# Nanobody variants against a Microvirga DUF6894 protein

The target is a DUF6894 domain-containing protein from Microvirga.

Target sequence: MPRFYLDLFLGSQSNLDEEGHEIGSLRAVEIEALRTAGELARDRLFTMREANAEDIRVEVKDEHRRPILTVTISIRVDRSGQRS

Starting nanobody: AVQLQASGGGFVQPGGSLRLSCAASGFNSFILYMGWFRQAPGKEREFVSAIRVASGDTYYADSVKGRFTISRDNSKNTVYLQMNSLRAEDTATYYCAALSAFSLVRSPYGGYNYWGQGTQVTVSS

This is the structural model for those sequences.
Amino acid sequence: MPRFYLDLFLGSQSNLDEEGHEIGSLRAVEIEALRTAGELARDRLFTMREANAEDIRVEVKDEHRRPILTVTISIRVDRSGQRS
Amino acid sequence: AVQLQASGGGFVQPGGSLRLSCAASGFNSFILYMGWFRQAPGKEREFVSAIRVASGDTYYADSVKGRFTISRDNSKNTVYLQMNSLRAEDTATYYCAALSAFSLVRSPYGGYNYWGQGTQVTVSS
């Protein structure tokens, strides 16, 4: 089964996946990267201190540690008198 | 690498209380749950309690509900387990654990990536 590495980024914070995961296909790892990014984004909503949160990124690398896809989630809250 | 240090175990009479602490070093924003598990001699390790780090949501095994309370001090990266109304059946080695976003099996009840050394809790008259 292919091994993939899912590196995690929250703005300038990062955590590199040293062990990796055996995942059956590129589509399966893409779904997992989407799940991971979404879960981190949901958690971020409880800890946000500003209107705009730093980006959440999941970078998938192949068994040779070469980047093959990246999921990015950006959250932006615009508060304005435009509607008042 | 997250390192977990559990402490606060001891000997206590039935009905007594203990407070366990789990100090985390190397803690980061990618830890999703912190939790407590226990293992009595001759038994499988079992879930006790967990907290979702970001939301503060708490989870308990049925056997400890109403008696144990999990909490977290965000400023110290420390998780606590307040154990009240202790019974002989609570005697076990208690383990602190953390679940990172690297786990593909994500649940408050299992899939934990990091484990501390145990601390012994003995409840006996």
């Amino acid at each position: 089964m292919p091994r993939f590495y899912l590196d995690l980024f929250l703005g300038s914070q990062s955590n590199l996946d040293e062990e990796g995961h055996e995942i059956g296909s590129l589509r399966a790892v893409e779904i997992e990267a989407l799940r991971t990014a979404g879960e981190l984004a949901r958690d971020r909503l409880f800890t946000m201190r500003e209107a705009n949160a730093e980006d959440i990124r999941v970078e998938v690398k192949d068994e040779h540690r070469r980047p093959i896809l990246t999921v990015t989630i950006s959250i932006r809250v615009d508060r304005s008198g435009q509607r008042s | 690498a997250v390192q977990l240090q559990a402490s606060g175990g001891g000997f206590v009479q039935p009905g007594g209380s203990l407070r366990l602490s789990c100090a985390a070093s190397g803690f980061n924003s990618f830890i999703l749950y912190m939790g407590w598990f226990r293992q009595a001699p001759g038994k499988e390790r079992e879930f006790v309690s967990a907290i979702r780090v970001a939301s503060g949501d708490t989870y308990y095994a049925d056997s400890v509900k109403g008696r144990f309370t999990i909490s977290r001090d965000n400023s110290k990266n420390t998780v606590y387990l307040q154990m009240n109304s202790l019974r002989a059946e609570d005697t076990a080695t208690y383990y602190c654990a953390a679940l990172s976003a690297f786990s593909l099996v994500r649940s408050p009840y299992g899939g934990y990536n990091y484990w501390g050394q145990g601390t012994q809790v003995t409840v006996s008259s």

The target site spans strand residues L8–L10 and Q13–N15, loop residues L16, H21 and I23, and a helical face comprising E32, T36, E39, L40, R42, D43 and F46. Numbering is sequential along each chain and follows no antibody scheme.

All structures and binding effects are computed, and experiments would be needed to confirm them. Each round modifies the template, the best design so far, and is compared with it.

## Round 1: A54Y and R106Q

Binder A54 in CDR2 rests against target D43 and F46, while R106 in CDR3 forms salt bridges with target E32 and E39 and a hydrogen bond to T36. The predicted effect of A54Y with R106Q is strongly negative.

Q106 keeps only the hydrogen bond, and Y54 loses F46. Removing a positive charge from this acidic face is a plausible cost, though the bulkier tyrosine may contribute.

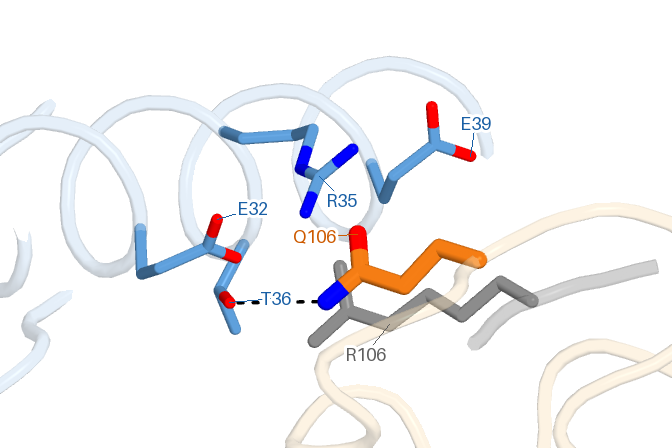
R106Q is shown with the old side chain gray, the new one orange, and target E32, R35, T36 and E39 blue. These views use one predicted model apiece and draw its polar contacts as dashes; a bond that most other predictions lack is treated as absent in the text.

## Round 2: S29Y and F30D

In CDR1, S29 hydrogen-bonds to target Q13, and F30 lies against target L8, F9, L10, Q13, S14, N15 and L40. Together, S29Y and F30D have a strongly negative predicted effect.

The variant cannot be placed reliably on the target. A carboxylate probably suits this leucine-rich patch poorly, but neither change is tested alone.

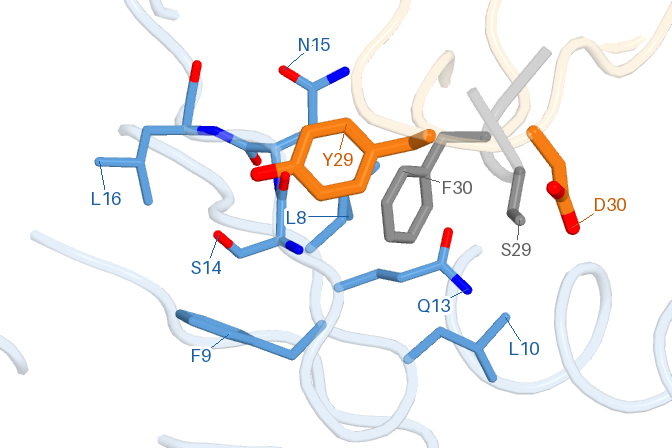
F30D and S29Y, laid onto the template's pose, appear beside target L8–L10 and Q13–L16.

## Round 3: S29P and L104V

S29P replaces the serine bonded to target Q13, and L104V shortens a CDR3 leucine that contacts target H21 and E32. The predicted effect is neutral, and the template stays.

P29 rests on target L10 and Q13, V104 only grazes the surface, and binder F102 gains packing against H21. Small gains and losses may cancel.

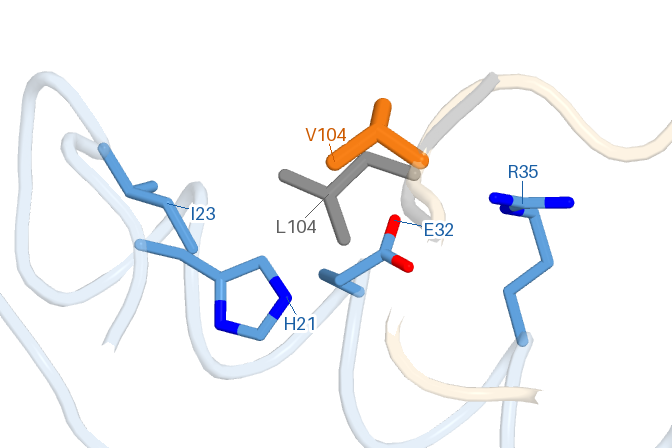
L104V is shown with target H21, I23, E32 and R35.

## Round 4: R52Y and R106L

R52Y removes the CDR2 arginine paired with target E39 and D43, and R106L removes the one paired with E32 and E39. The result is a large negative effect on predicted binding.

No dependable binding geometry emerges. The acidic helix likely needs at least one of these positive partners.

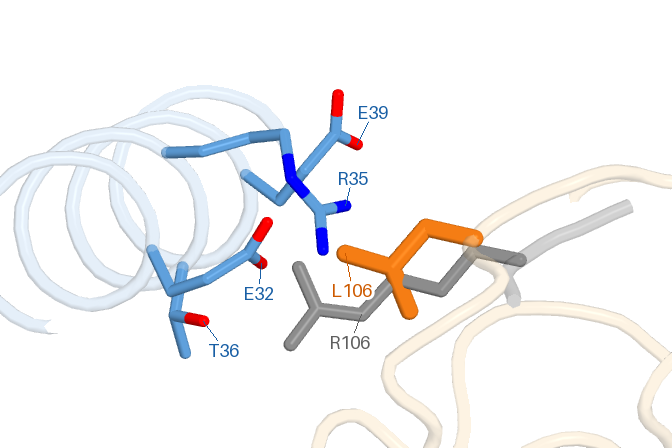
R106L is shown near target E32, R35, T36 and E39.

## Round 5: S29Y and F30L

S29Y and F30L replace the hydrogen-bond partner of target Q13 and the ring covering the target's strands. Their predicted effect is negative.

L30 packs only against target L10, with a backbone hydrogen bond to N15, while Y29 brushes N15, L16 and E18. Leucine is hydrophobic but appears unable to match the ring's broad coverage, although the tyrosine may share responsibility.

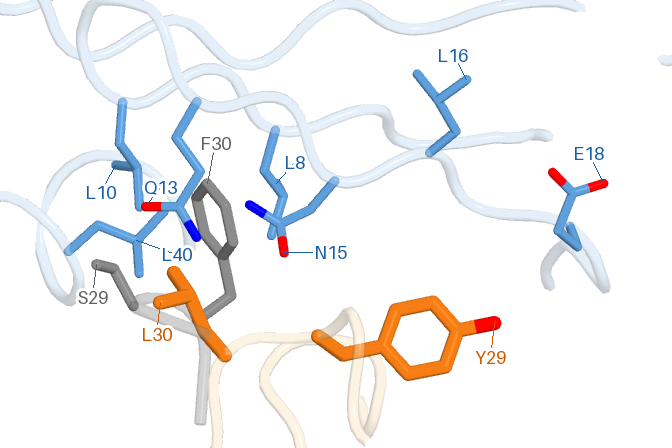
F30L and S29Y appear among target residues including L10, Q13, N15 and L40.

## Round 6: F102K

F102K changes a CDR3 phenylalanine that contacts target L8, N15, L16 and D17 and makes a backbone hydrogen bond to H21. The predicted effect is positive, and this variant becomes the template.

K102 retains only the backbone bond, and binder R106 loses its E32 salt bridge and T36 packing. These contacts do not explain the gain. Lysine may suit the acidic target loop around D17–E19, although no salt bridge appears there.

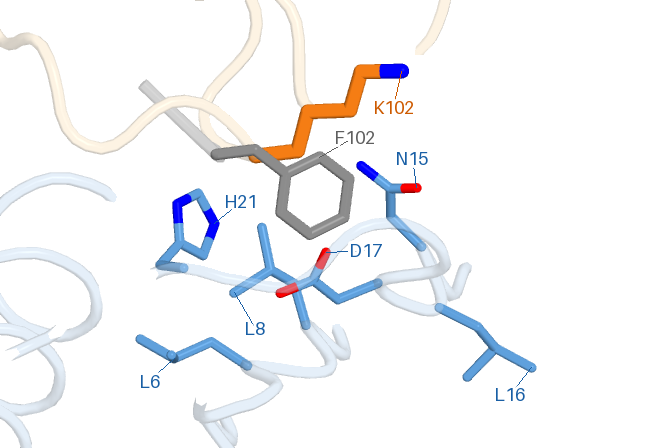
F102K is shown with target L6, L8, N15–D17 and H21.

## Round 7: S29N and V53P

S29N alters the partner of target Q13, while V53P alters a CDR2 residue with no stable target contact. The pair has a positive predicted effect, and both changes enter the template.

N29 lightly touches target L10, Q13 and L40, and P53 still lacks a lasting contact. Elsewhere, binder L32 packs against target E39, and binder R52 bridges to E39 and leans on R42, while R106 loses its E39 bridge. Proline may stiffen CDR2 in a useful shape, but its share cannot be separated from the asparagine's.

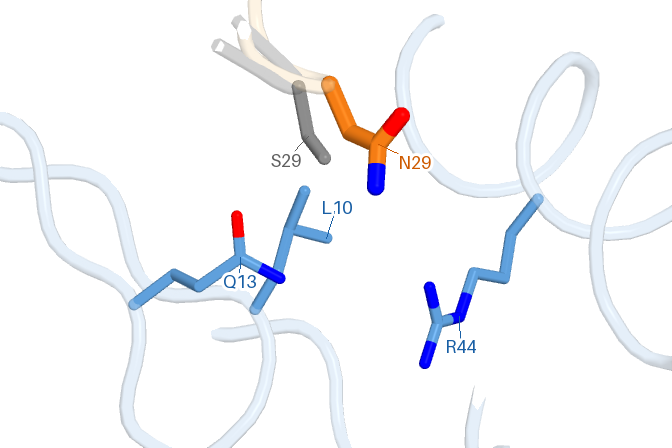
S29N is shown beside target L10, Q13 and R44.

## Round 8: F30W

F30W enlarges the ring seated on the target's strands and L40. Its predicted effect is strongly negative.

W30 touches the same residues, so its own contacts do not explain the drop. Binder L32 and R52 lose their packing on the helix, while L104 gains a backbone bond to target R35 and R106 regains its E39 bridge. The larger ring may shift the whole binder unfavorably.

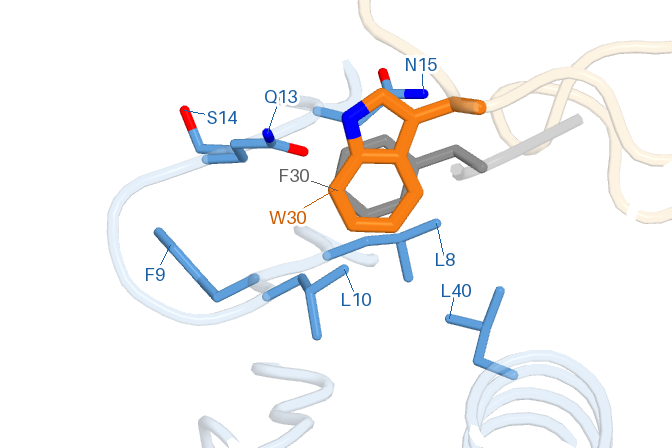
F30W is shown against target L8–L10, Q13–N15 and L40.

## Round 9: F30V

F30V puts a small, branched side chain in place of the ring on that same patch. Here the predicted effect is large and negative.

The model finds no reliable pose. Valine is probably too short to span the strands and reach target L40.

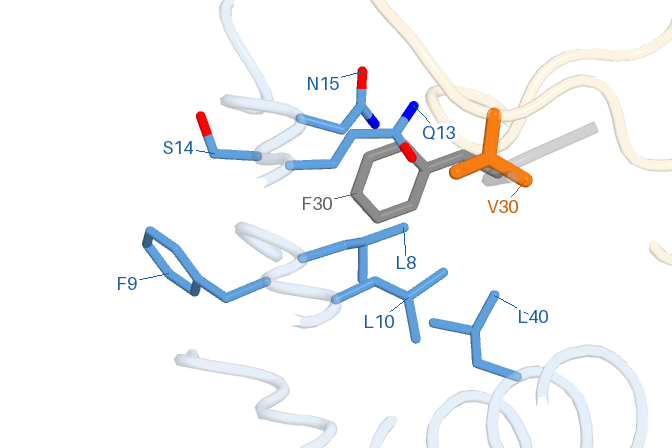
F30V appears with target L8–L10, Q13–N15 and L40.

## Round 10: R52H

Binder R52 forms salt bridges with target E39 and D43, bonds to the E39 backbone, and lies against R42 despite their like charges. R52H has a strongly negative predicted effect.

H52 hydrogen-bonds to target R42 and D43 and contacts F46, but both salt bridges vanish, as does one between binder D57 and target R42. Shorter and mostly uncharged, histidine apparently cannot sustain this network.

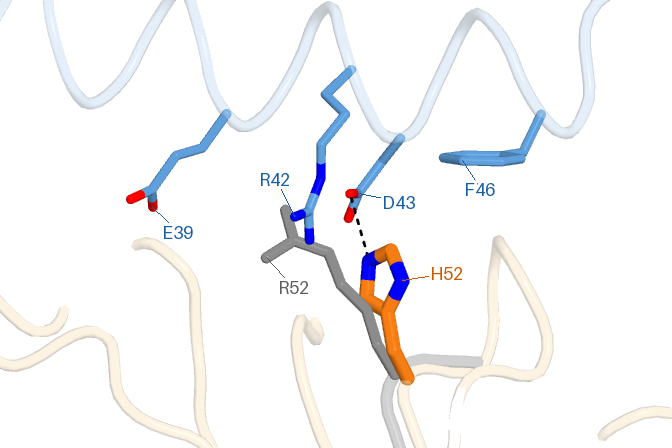
R52H is shown with target E39, R42, D43 and F46.

## Round 11: N29S and F30L

N29S restores serine where asparagine skims target L10, Q13 and L40, and F30L replaces the ring on the strands. The combined predicted effect is strongly negative.

The complex has no trustworthy arrangement. Since earlier templates tolerate serine, loss of the ring is the likelier cause.

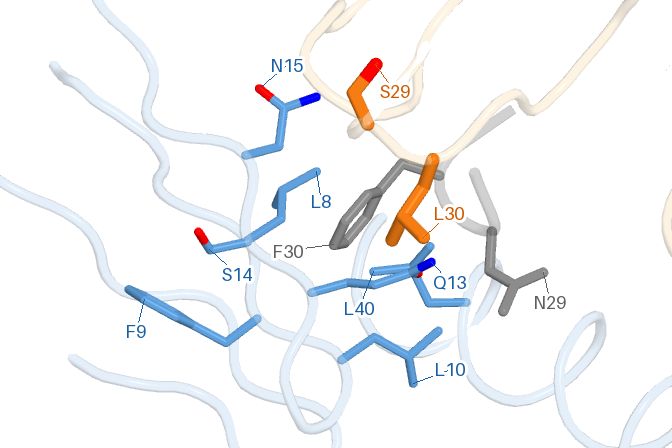
F30L and N29S are shown near target L8–L10, Q13–N15 and L40.

## Round 12: K102Y and R106G

In this template, K102 contacts target N15 and makes a backbone bond to H21, while R106 bonds to target T36 and rests on E39. For K102Y with R106G, the predicted effect is negative.

Y102 keeps the backbone bond and packs against target L8 and H21, but G106 makes no persistent contact. The loss of two positive charges and a hold on the helix may outweigh the added packing.

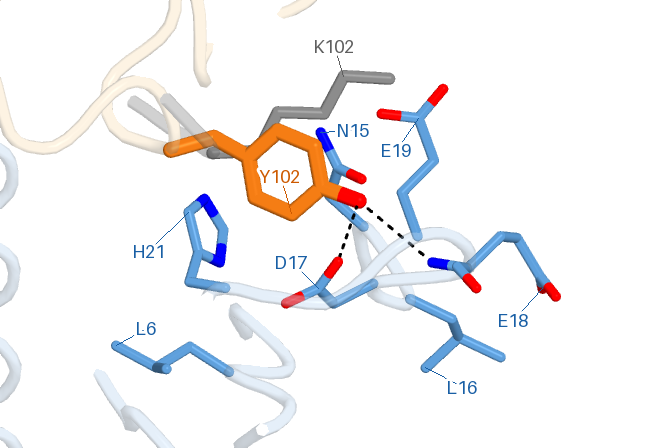
K102Y is shown with target L6, N15–E19 and H21.

## Round 13: D57E and R106K

D57E lengthens the CDR2 acid paired with target R42, and R106K replaces the arginine touching target T36 and E39. The predicted effect is positive, and both changes pass into the template.

E57 keeps the R42 bridge. K106 bonds to T36, packs against T36 and E39, and adds a salt bridge to target E32. Binder N29 gains a hydrogen bond to Q13, while L104 loses target I23. Better charge pairing is a plausible reason, with neither change individually credited.

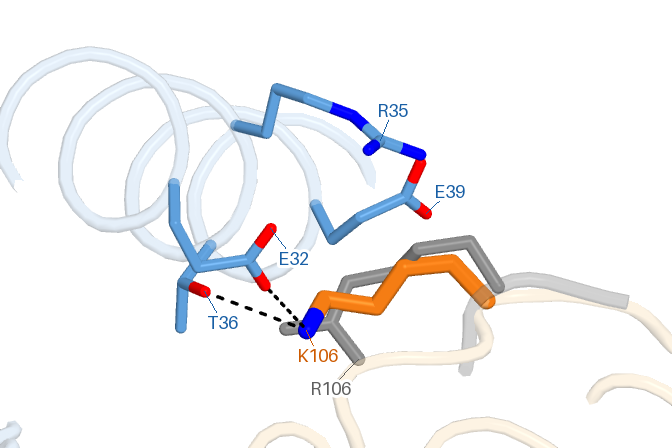
R106K appears beside target E32, R35, T36 and E39.

## Round 14: F30L and K106Y

F30L replaces the ring on the target's strands, and K106Y replaces the lysine engaging target E32, T36 and E39. A strongly negative predicted effect follows.

The binder's placement becomes uncertain, probably because hydrophobic packing and charge pairing are disturbed together.

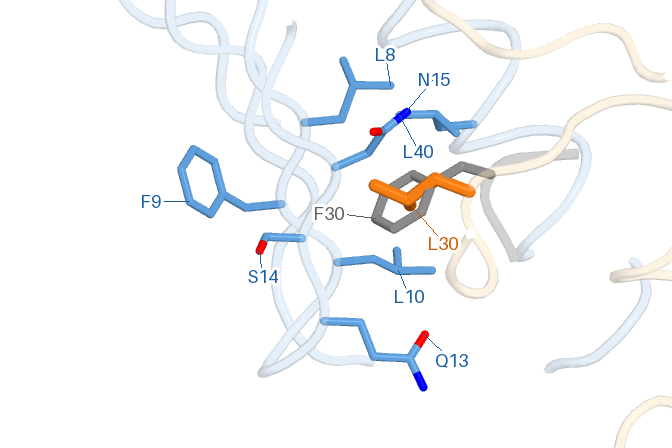
F30L is shown with target L8–L10, Q13–N15 and L40.

## Round 15: F30H and Y59R

F30H changes the ring contacting the target's strands and L40, while Y59R changes a CDR2 tyrosine that just reaches target R42. Their effect on predicted binding is strongly negative.

No convincing pose results. Histidine may be too polar for the patch, and the new arginine could repel R42.

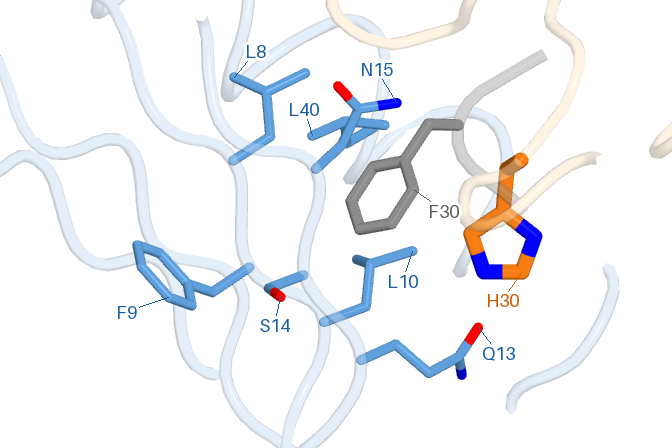
F30H, laid onto the template's pose, appears with target L8–L10, Q13–N15 and L40.

## Round 16: K102Y

K102Y alone replaces a lysine whose only steady contact is now the backbone bond to target H21. The predicted effect is negative, so the template stands.

Y102 packs against target L8, N15, D17 and H21 and hydrogen-bonds to N15, but loses the H21 bond. Phenylalanine also ranks below lysine while keeping that bond, which suggests that charge or solvation matters more here than aromatic packing.

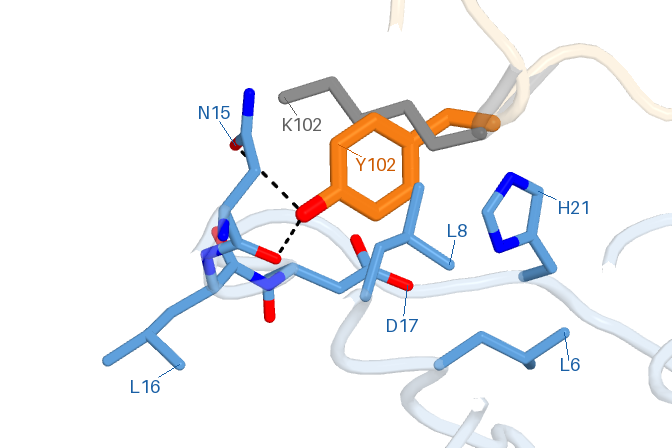
K102Y appears with target L6, L8, N15–D17 and H21.

## The resulting design and the target's preferences

The best design comes from round 13 and carries S29N, V53P, D57E, F102K and R106K. Relative to the start, their predicted effect is strongly positive, and the interface is modelled with confidence.

Final nanobody: AVQLQASGGGFVQPGGSLRLSCAASGFNNFILYMGWFRQAPGKEREFVSAIRPASGETYYADSVKGRFTISRDNSKNTVYLQMNSLRAEDTATYYCAALSAKSLVKSPYGGYNYWGQGTQVTVSS

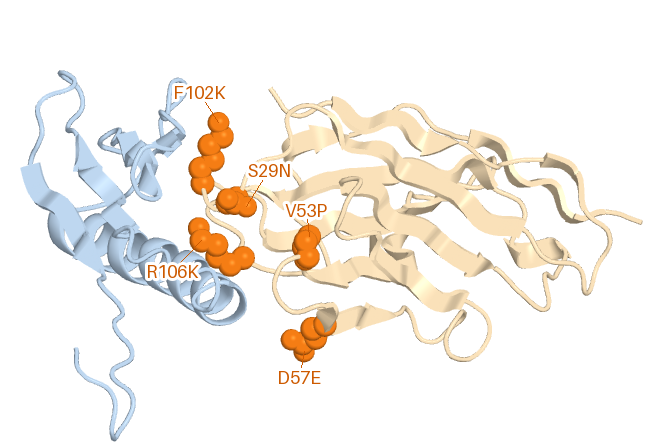
The whole complex shows the target in pale blue and the binder in pale orange, with side chains that differ from the start as orange spheres.

The predictions favor phenylalanine at binder position 30, covering the target's strands and L40, together with complementary charges along the helix. These are arginine at 52 for target E39 and D43, an acid at 57 for target R42, and a positive side chain at 106 for target E32 and T36. Glutamate and lysine are the preferred pair at 57 and 106. Lysine is also favored at 102, and N29 with P53 helps as a pair. Binder L32, A54, S55, A101 and L104 supply the surrounding packing.

The predictions disfavor smaller, larger or polar replacements for F30, histidine at 52, and aromatic residues at 102, even when they touch more of the target. Every variant that removes the positive charge at 106 also ranks lower, although each carries a second change.